Engineer: How does a small helical binder cover a patch of methionines and phenylalanines while satisfying the glutamines and backbone groups around it? The target is a bacterial SCP2 domain-containing protein.

Target: MATFNDLKSGLETAFVPEGAEGVEATIQINIEDLTNFYVDINDGNLTVEEGEHADPGLTLTFDSQETMEKVFSGDQQAAMGAFMQGKVKFSGDMGLGQKLGSVFKAPE

Starting binder: DLEELLRYVAENAEENPELMSELAREVAERLLRERGGEPSEEEKRELQESFIIFIQFQVGRRNQ

Co-folded model of the target and the binder:
């Protein structure tokens, strides 16, 4: 079972500063069976904090940690299946979706 | 075959925003209908938004 610190470490490891050049965004990530946290991306710098941001640019909501892992895994079929089952929801600035996808490499 | 079409759109979404919008509408209507209700226009719009952002996320993942 992952903790927030495990998730934070994983995101910090997966972060690709070159993909975040010129990106300024706050992304709220909610995992219904675990924790809510947000990431702040500022021109190649990543900050991850537990809790809820007052005004995120983009919000991702996962029903479980397993769903988040599928969506971030690089397995597009698993990610699509989770979306079609209603297990993940995106809301917010439509321009941030592609940037979010490019700033984190698939975990191992 | 909806999943094959969605994969194709994910691969070509940057070059074809009109296709993205049309598909988002169809996917949203299909998913909401499968849930057995009459969705509000707001529910449809929210799912369309979610789908578009999700597809853009997938495009970002493939471009790494």
């Amino acid at each position: 079972m992952a903790t927030f610190n495990d998730l934070k470490s994983g995101l910090e490891t997966a972060f690709v500063p070159e993909g975040a050049e010129g990106v300024e965004a706050t992304i709220q990530i909610n995992i219904e069976d675990l924790t809510n946290f947000y990431v702040d991306i500022n021109d190649g710098n990543l900050t991850v904090e537990e809790g809820e941001h007052a005004d995120p640019g983009l919000t991702l909501t996962f029903d479980s940690q397993e769903t988040m892992e599928k969506v971030f895994s690089g397995d597009q079929q698993a990610a699509m299946g989770a979306f079609m089952q209603g297990k993940v929801k995106f809301s917010g600035d439509m321009g941030l979706g592609q940037k979010l996808g490019s700033v984190f490499k698939a975990p191992e | 075959d909806l999943e094959e079409l969605l994969r194709y759109v994910a691969e070509n979404a940057e070059e074809n925003p009109e296709l993205m919008s049309e598909l988002a509408r169809e996917v949203a209507e299909r998913l909401l209908r499968e849930r057995g209700g009459e969705p509000s226009e707001e529910e449809k719009r929210e799912l369309q938004e979610s789908f578009i952002i999700f597809i853009q996320f997938q495009v970002g993942r493939r471009n790494q």

Analyst: The binder's helix 3 lays Ile53, Phe54 and Phe57 across that patch, while helices 1 and 2 reach target Met84. All structures here, and every effect on binding, are computed rather than measured.

Engineer: What does the first step, E49S+V59R in helix 3, do?

Analyst: It ranks level with the start, so it is not kept. Ser49 loses glutamate's hydrogen bond to the backbone of target Gly92 and only grazes Met94, while Arg59 hardly reaches target Gln98. The original contacts seem dispensable.

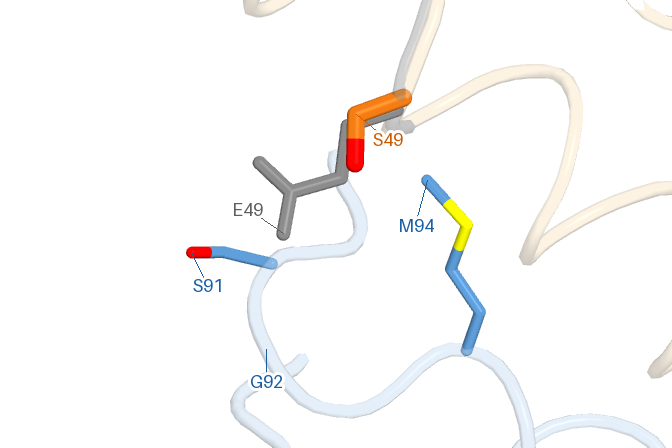
E49S is shown with the old side chain gray, the new one orange, and target Ser91, Gly92 and Met94 blue. Here and below, any dashes link polar atoms that lie close in one sampled model; the text follows the consensus of the predictions, so the two can differ.

Engineer: And A10I, in helix 1?

Analyst: It is predicted to be harmless, but is not adopted. Isoleucine reaches target Gln76 and Met80, where alanine has no steady contact, yet this brings no evident gain.

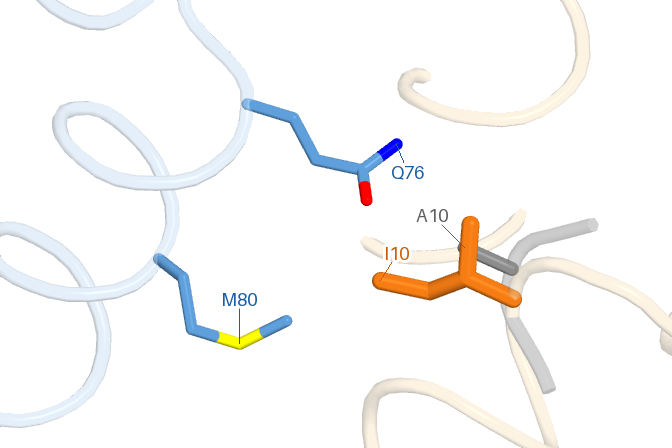
A10I is shown beside target Gln76 and Met80.

Engineer: What about R61V, late in helix 3?

Analyst: Predicted binding is about unchanged, and the start stays. Arginine's hydrogen bonds to the backbone of target Phe72 and Phe104 disappear. New ones may compensate: Val61's backbone bonds to that of target Gly101, and binder Gln58 to the backbone of target Val71.

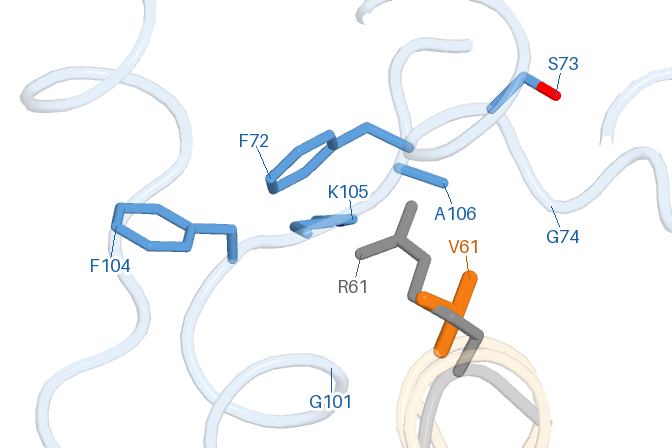
R61V appears with target Phe72, Gly101 and Phe104.

Engineer: How does L6M in helix 1 fare?

Analyst: It scores above the start and becomes the best design so far. Like leucine, Met6 touches target Met80 and Met84, but its flexible chain may fit them better. Binder Glu3 also gains contact with target Met84, and binder Leu31 with target Phe83.

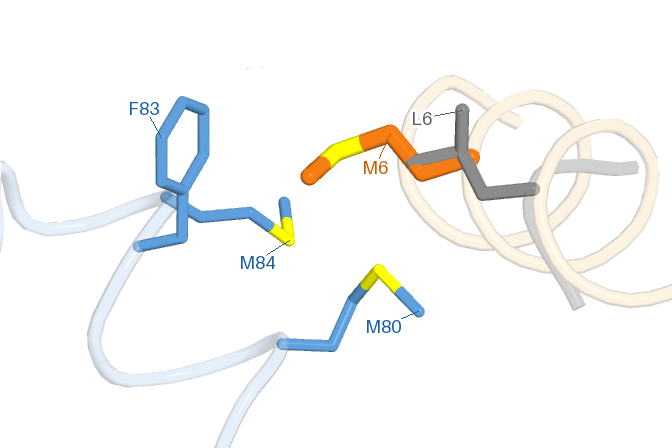
L6M is drawn with target Met80, Phe83 and Met84.

Engineer: And L47D+I52V, in helix 3?

Analyst: That step ranks lower and is dropped. Asp47 gives up leucine's contact with target Phe83, while Val52 still meets target Met94. Lost hydrophobic cover may outweigh a new salt bridge between binder Glu46 and target Lys89, though neither mutation is isolated.

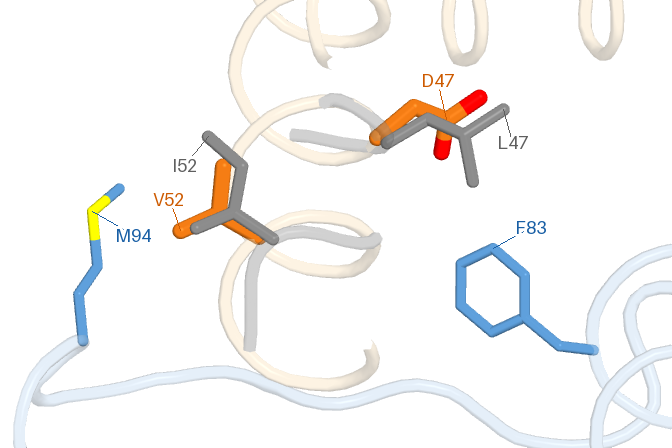
L47D+I52V is shown near target Phe83 and Met94.

Engineer: What happens with S50I+I53Y, in the same helix?

Analyst: It scores far below the best design so far and is discarded. No reliable binding arrangement emerges. Ser50 hydrogen-bonds to the backbone of target Phe90, which an isoleucine side chain cannot do. Ile53 nestles against target Leu58, Phe90, Ser91 and Met94, where tyrosine may be too bulky.

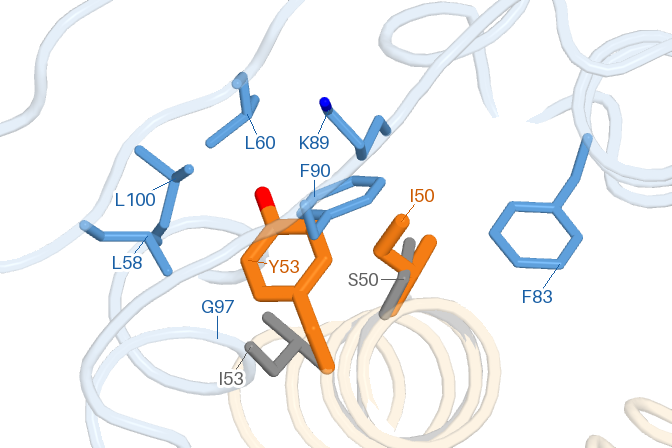
S50I+I53Y is overlaid on the earlier pose, beside target Leu58, Phe83 and Phe90.

Engineer: And Q56G+R61Q, further along?

Analyst: Predicted binding is stronger, so both join Met6. Gly56 largely withdraws from target Gly97 and Gln98. Gln61 bonds to the backbone of target Val71 instead of Phe72 and Phe104, retaining a link to Gly101. Binder Gln58 gains packing and hydrogen bonds with target Gln76. Smaller side chains may let the helix settle better, but the credit belongs to the pair.

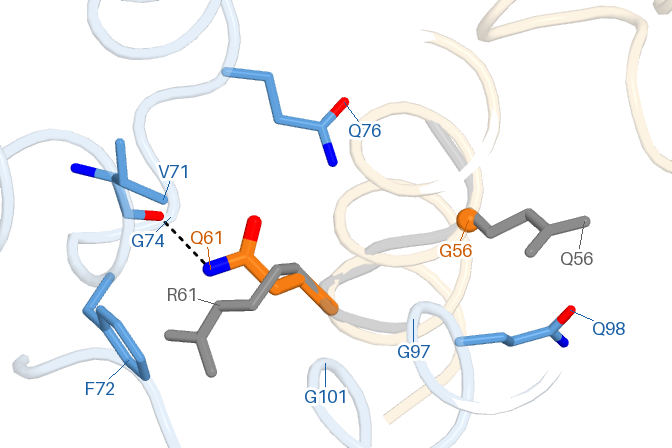
Q56G+R61Q appears with target Val71, Gln76, Gly97, Gln98 and Gly101.

Engineer: What of F54E+F57S, also in helix 3?

Analyst: It ranks far lower and is rejected, with no trustworthy placement on the target. Phe54 ordinarily covers target Ala79, Met80, Phe83 and Phe90, while binder Phe57 sits among target Val71, Phe72, Phe90, Leu100 and Gly101. A carboxylate and a small hydroxyl probably suit these greasy surroundings poorly.

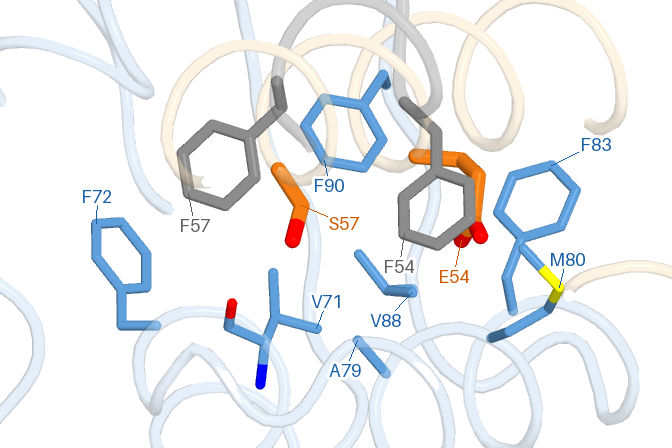
F54E+F57S is overlaid on the earlier pose, with target Phe72, Met80, Phe83 and Phe90.

Engineer: And I52M, nearby?

Analyst: It scores about the same, so Ile52 stays. Either side chain rests against target Met94, suggesting some freedom of hydrophobic shape.

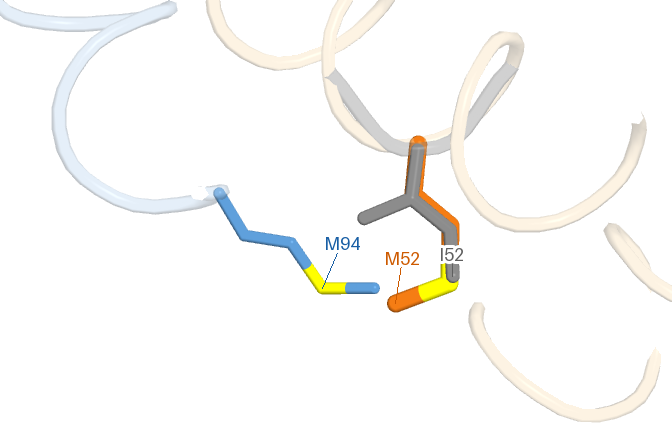
I52M is shown beside target Met94.

Engineer: How about F54L+Q64E, in helix 3 and the tail?

Analyst: The pair is predicted to be harmful and is set aside. Leu54 holds target Phe83 and Phe90 but misses Ala79 and Met80, and binder Phe57 loses target Phe90. Glu64 forfeits glutamine's bonds to the backbone of target Gly101 and Phe104. Either reduced packing or the released tail could be responsible.

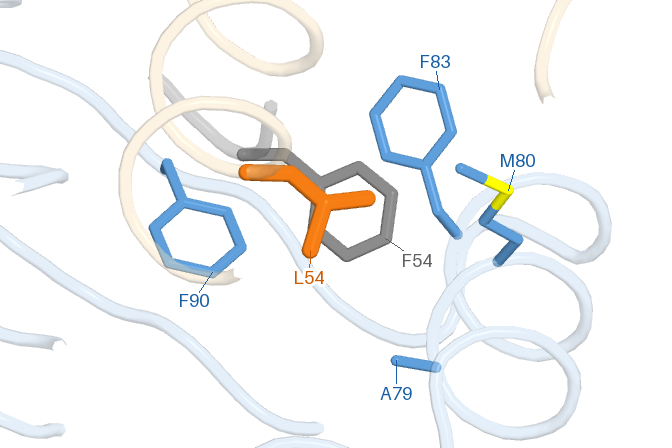
F54L is drawn with target Ala79, Met80, Phe83 and Phe90.

Engineer: What does G56L+Q61R do in helix 3?

Analyst: Predicted binding is weaker, so Gly56 and Gln61 remain. Leu56 touches target Met94 and Gln98, and the restored arginine recovers its backbone partners, but binder Gln58 loses target Gln76. That fits the idea that larger residues here seat the helix less well.

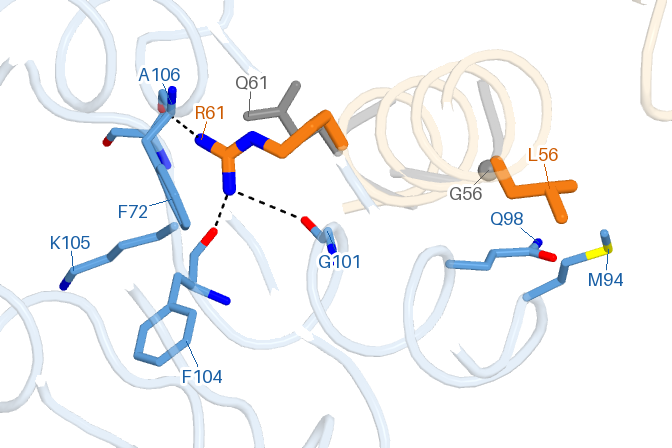
G56L+Q61R appears with target Phe72, Met94, Gln98, Gly101 and Phe104.

Engineer: And F57L+R62H, in that helix too?

Analyst: This step scores below the best design so far and is dropped. Leu57 keeps target Phe72, Phe90 and Leu100 but loses Val71 and Gly101. Binder residues 58 and 62 both leave target Gln76. Leucine may underfill the ring's space, although histidine could contribute.

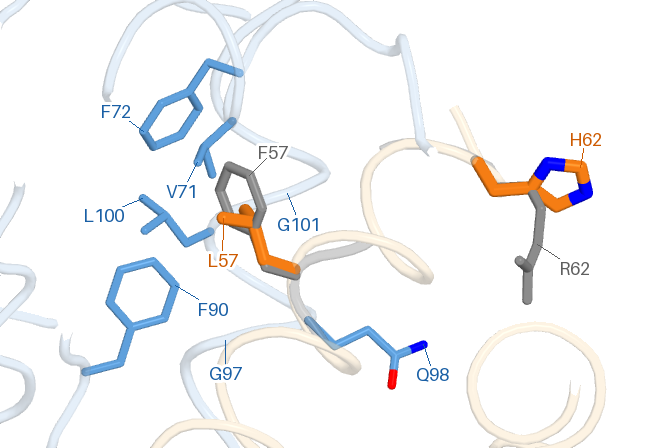
F57L+R62H is shown with target Val71, Phe72, Phe90, Leu100 and Gly101.

Engineer: What about M6I, back in helix 1?

Analyst: It ranks lower, and Met6 stays. Isoleucine still meets target Met80 and Met84, but binder Glu3 loses target Met84. With methionine also ahead of leucine, an unbranched chain seems to fit better.

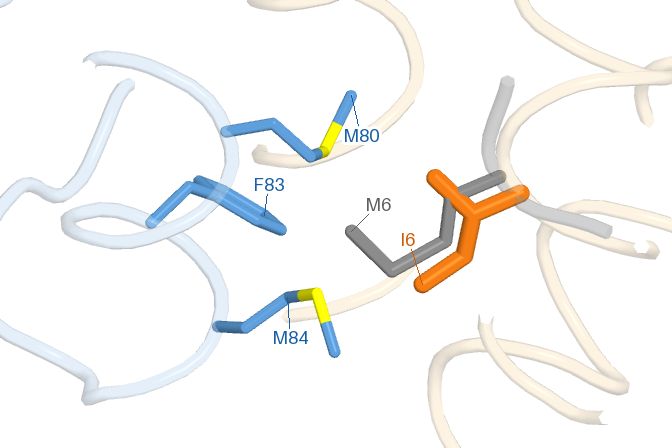
M6I is drawn beside target Met80, Phe83 and Met84.

Engineer: And I52V+F57A, in helix 3?

Analyst: It is predicted to diminish binding and is not kept. Val52 preserves contact with target Met94. Ala57 gains a backbone bond to target Gly97, but of the ring's packing partners only Leu100 remains, and binder Gln58 again loses target Gln76. The missing ring is a plausible cause, though valine is never tested alone.

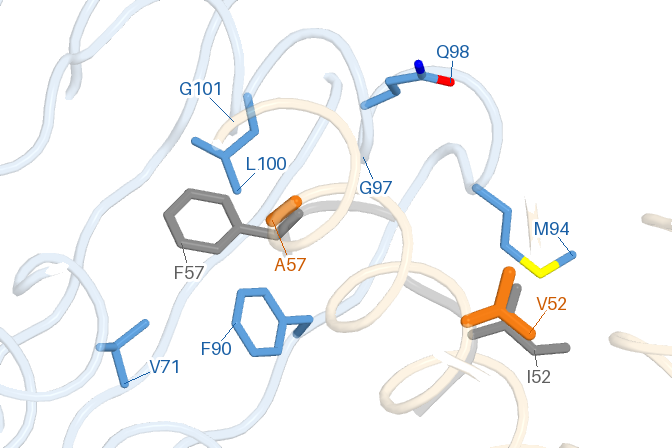
I52V+F57A appears with target Val71, Phe90, Met94, Gly97 and Leu100.

Engineer: How does A10I+S21V, in helices 1 and 2, compare?

Analyst: It is predicted to boost binding, and both are carried forward. Ile10 lies against target Gln76 and Met80, where alanine only brushes Met80. Binder Glu3 and Arg7 gain hydrogen bonds to target Gln77, Arg7 replaces Met6 against target Met80, and binder Gln58 loses its bonds to target Gln76. Position 21 makes no steady contact either way. Since A10I alone is neutral in the starting design, the gain may depend on Val21 acting indirectly or on the mutations adopted since.

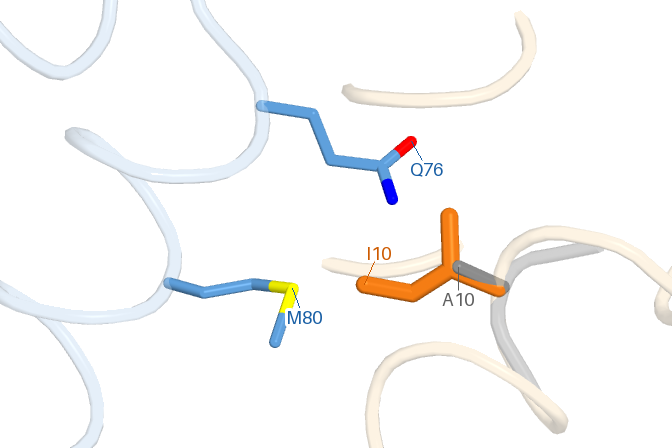
A10I is shown with target Gln76 and Met80.

Engineer: And E15K+K44V, in helices 1 and 3?

Analyst: The ranking holds about steady, and neither is adopted. Both positions lack lasting target contact before and after, which probably explains it.

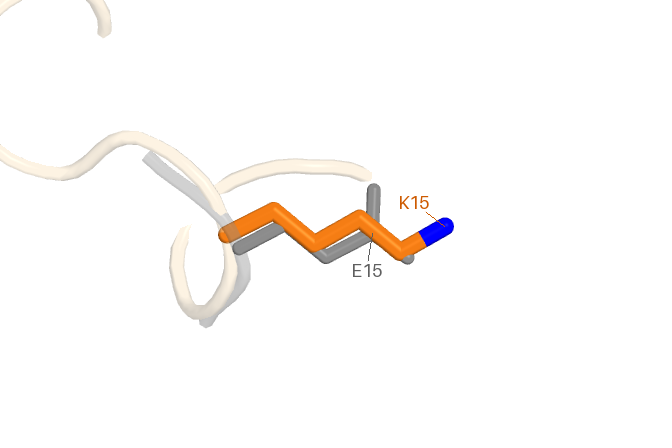
E15K is shown with no target residue near enough to draw.

Engineer: What about E3R+L31R, in helices 1 and 2?

Analyst: Predicted binding is far weaker, so the pair is rejected. Arg3 touches target Gln77 without glutamate's hydrogen bond and leaves Met84. Arg31 bonds to the backbone of target Phe83 but loses leucine's packing there. Binder Met6 shifts from target Met84 to Met80, and binder Arg7 loses target Gln77 and Met80. Positive charge beside this hydrophobic patch may unsettle helix 1.

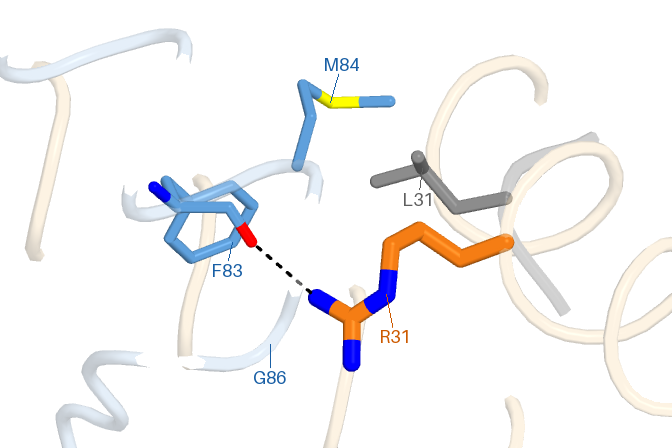
L31R is drawn with target Phe83, Met84 and Gly86.

Engineer: Which design ranks highest overall?

Analyst: The one carrying L6M+A10I+S21V+Q56G+R61Q, which scores far above the start and has a confidently predicted interface.

Final binder: DLEELMRYVIENAEENPELMVELAREVAERLLRERGGEPSEEEKRELQESFIIFIGFQVGQRNQ

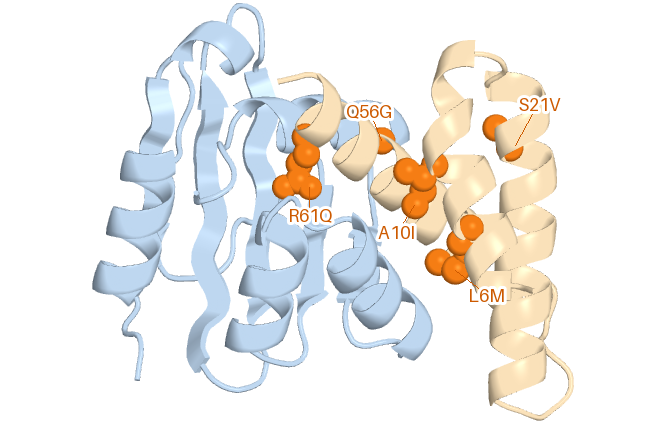
The final complex shows the target pale blue, the binder pale orange, and side chains differing from the start as orange spheres.

Engineer: So what does this target want from a binder?

Analyst: The predictions favor a hydrophobic face on helix 3: Phe54 and Phe57 spanning the surface around target Phe90, aliphatic Ile53 alongside, and Leu47 over target Phe83, with small Ser50 bonding to the target backbone. They also favor flexible Met6 and nonpolar Leu31 against target Met84, Gly56 together with Gln61, and Ile10 together with Val21. At the rim, binder Glu3, Arg7 and Gln64 supply hydrogen bonds, while positions 15, 44, 49 and 59 appear tolerant.

They argue against shrinking the phenylalanines, enlarging positions 50 and 53, or placing charge against target Phe83 and Met84. Those cautions come from paired mutations, so each residue's share remains uncertain.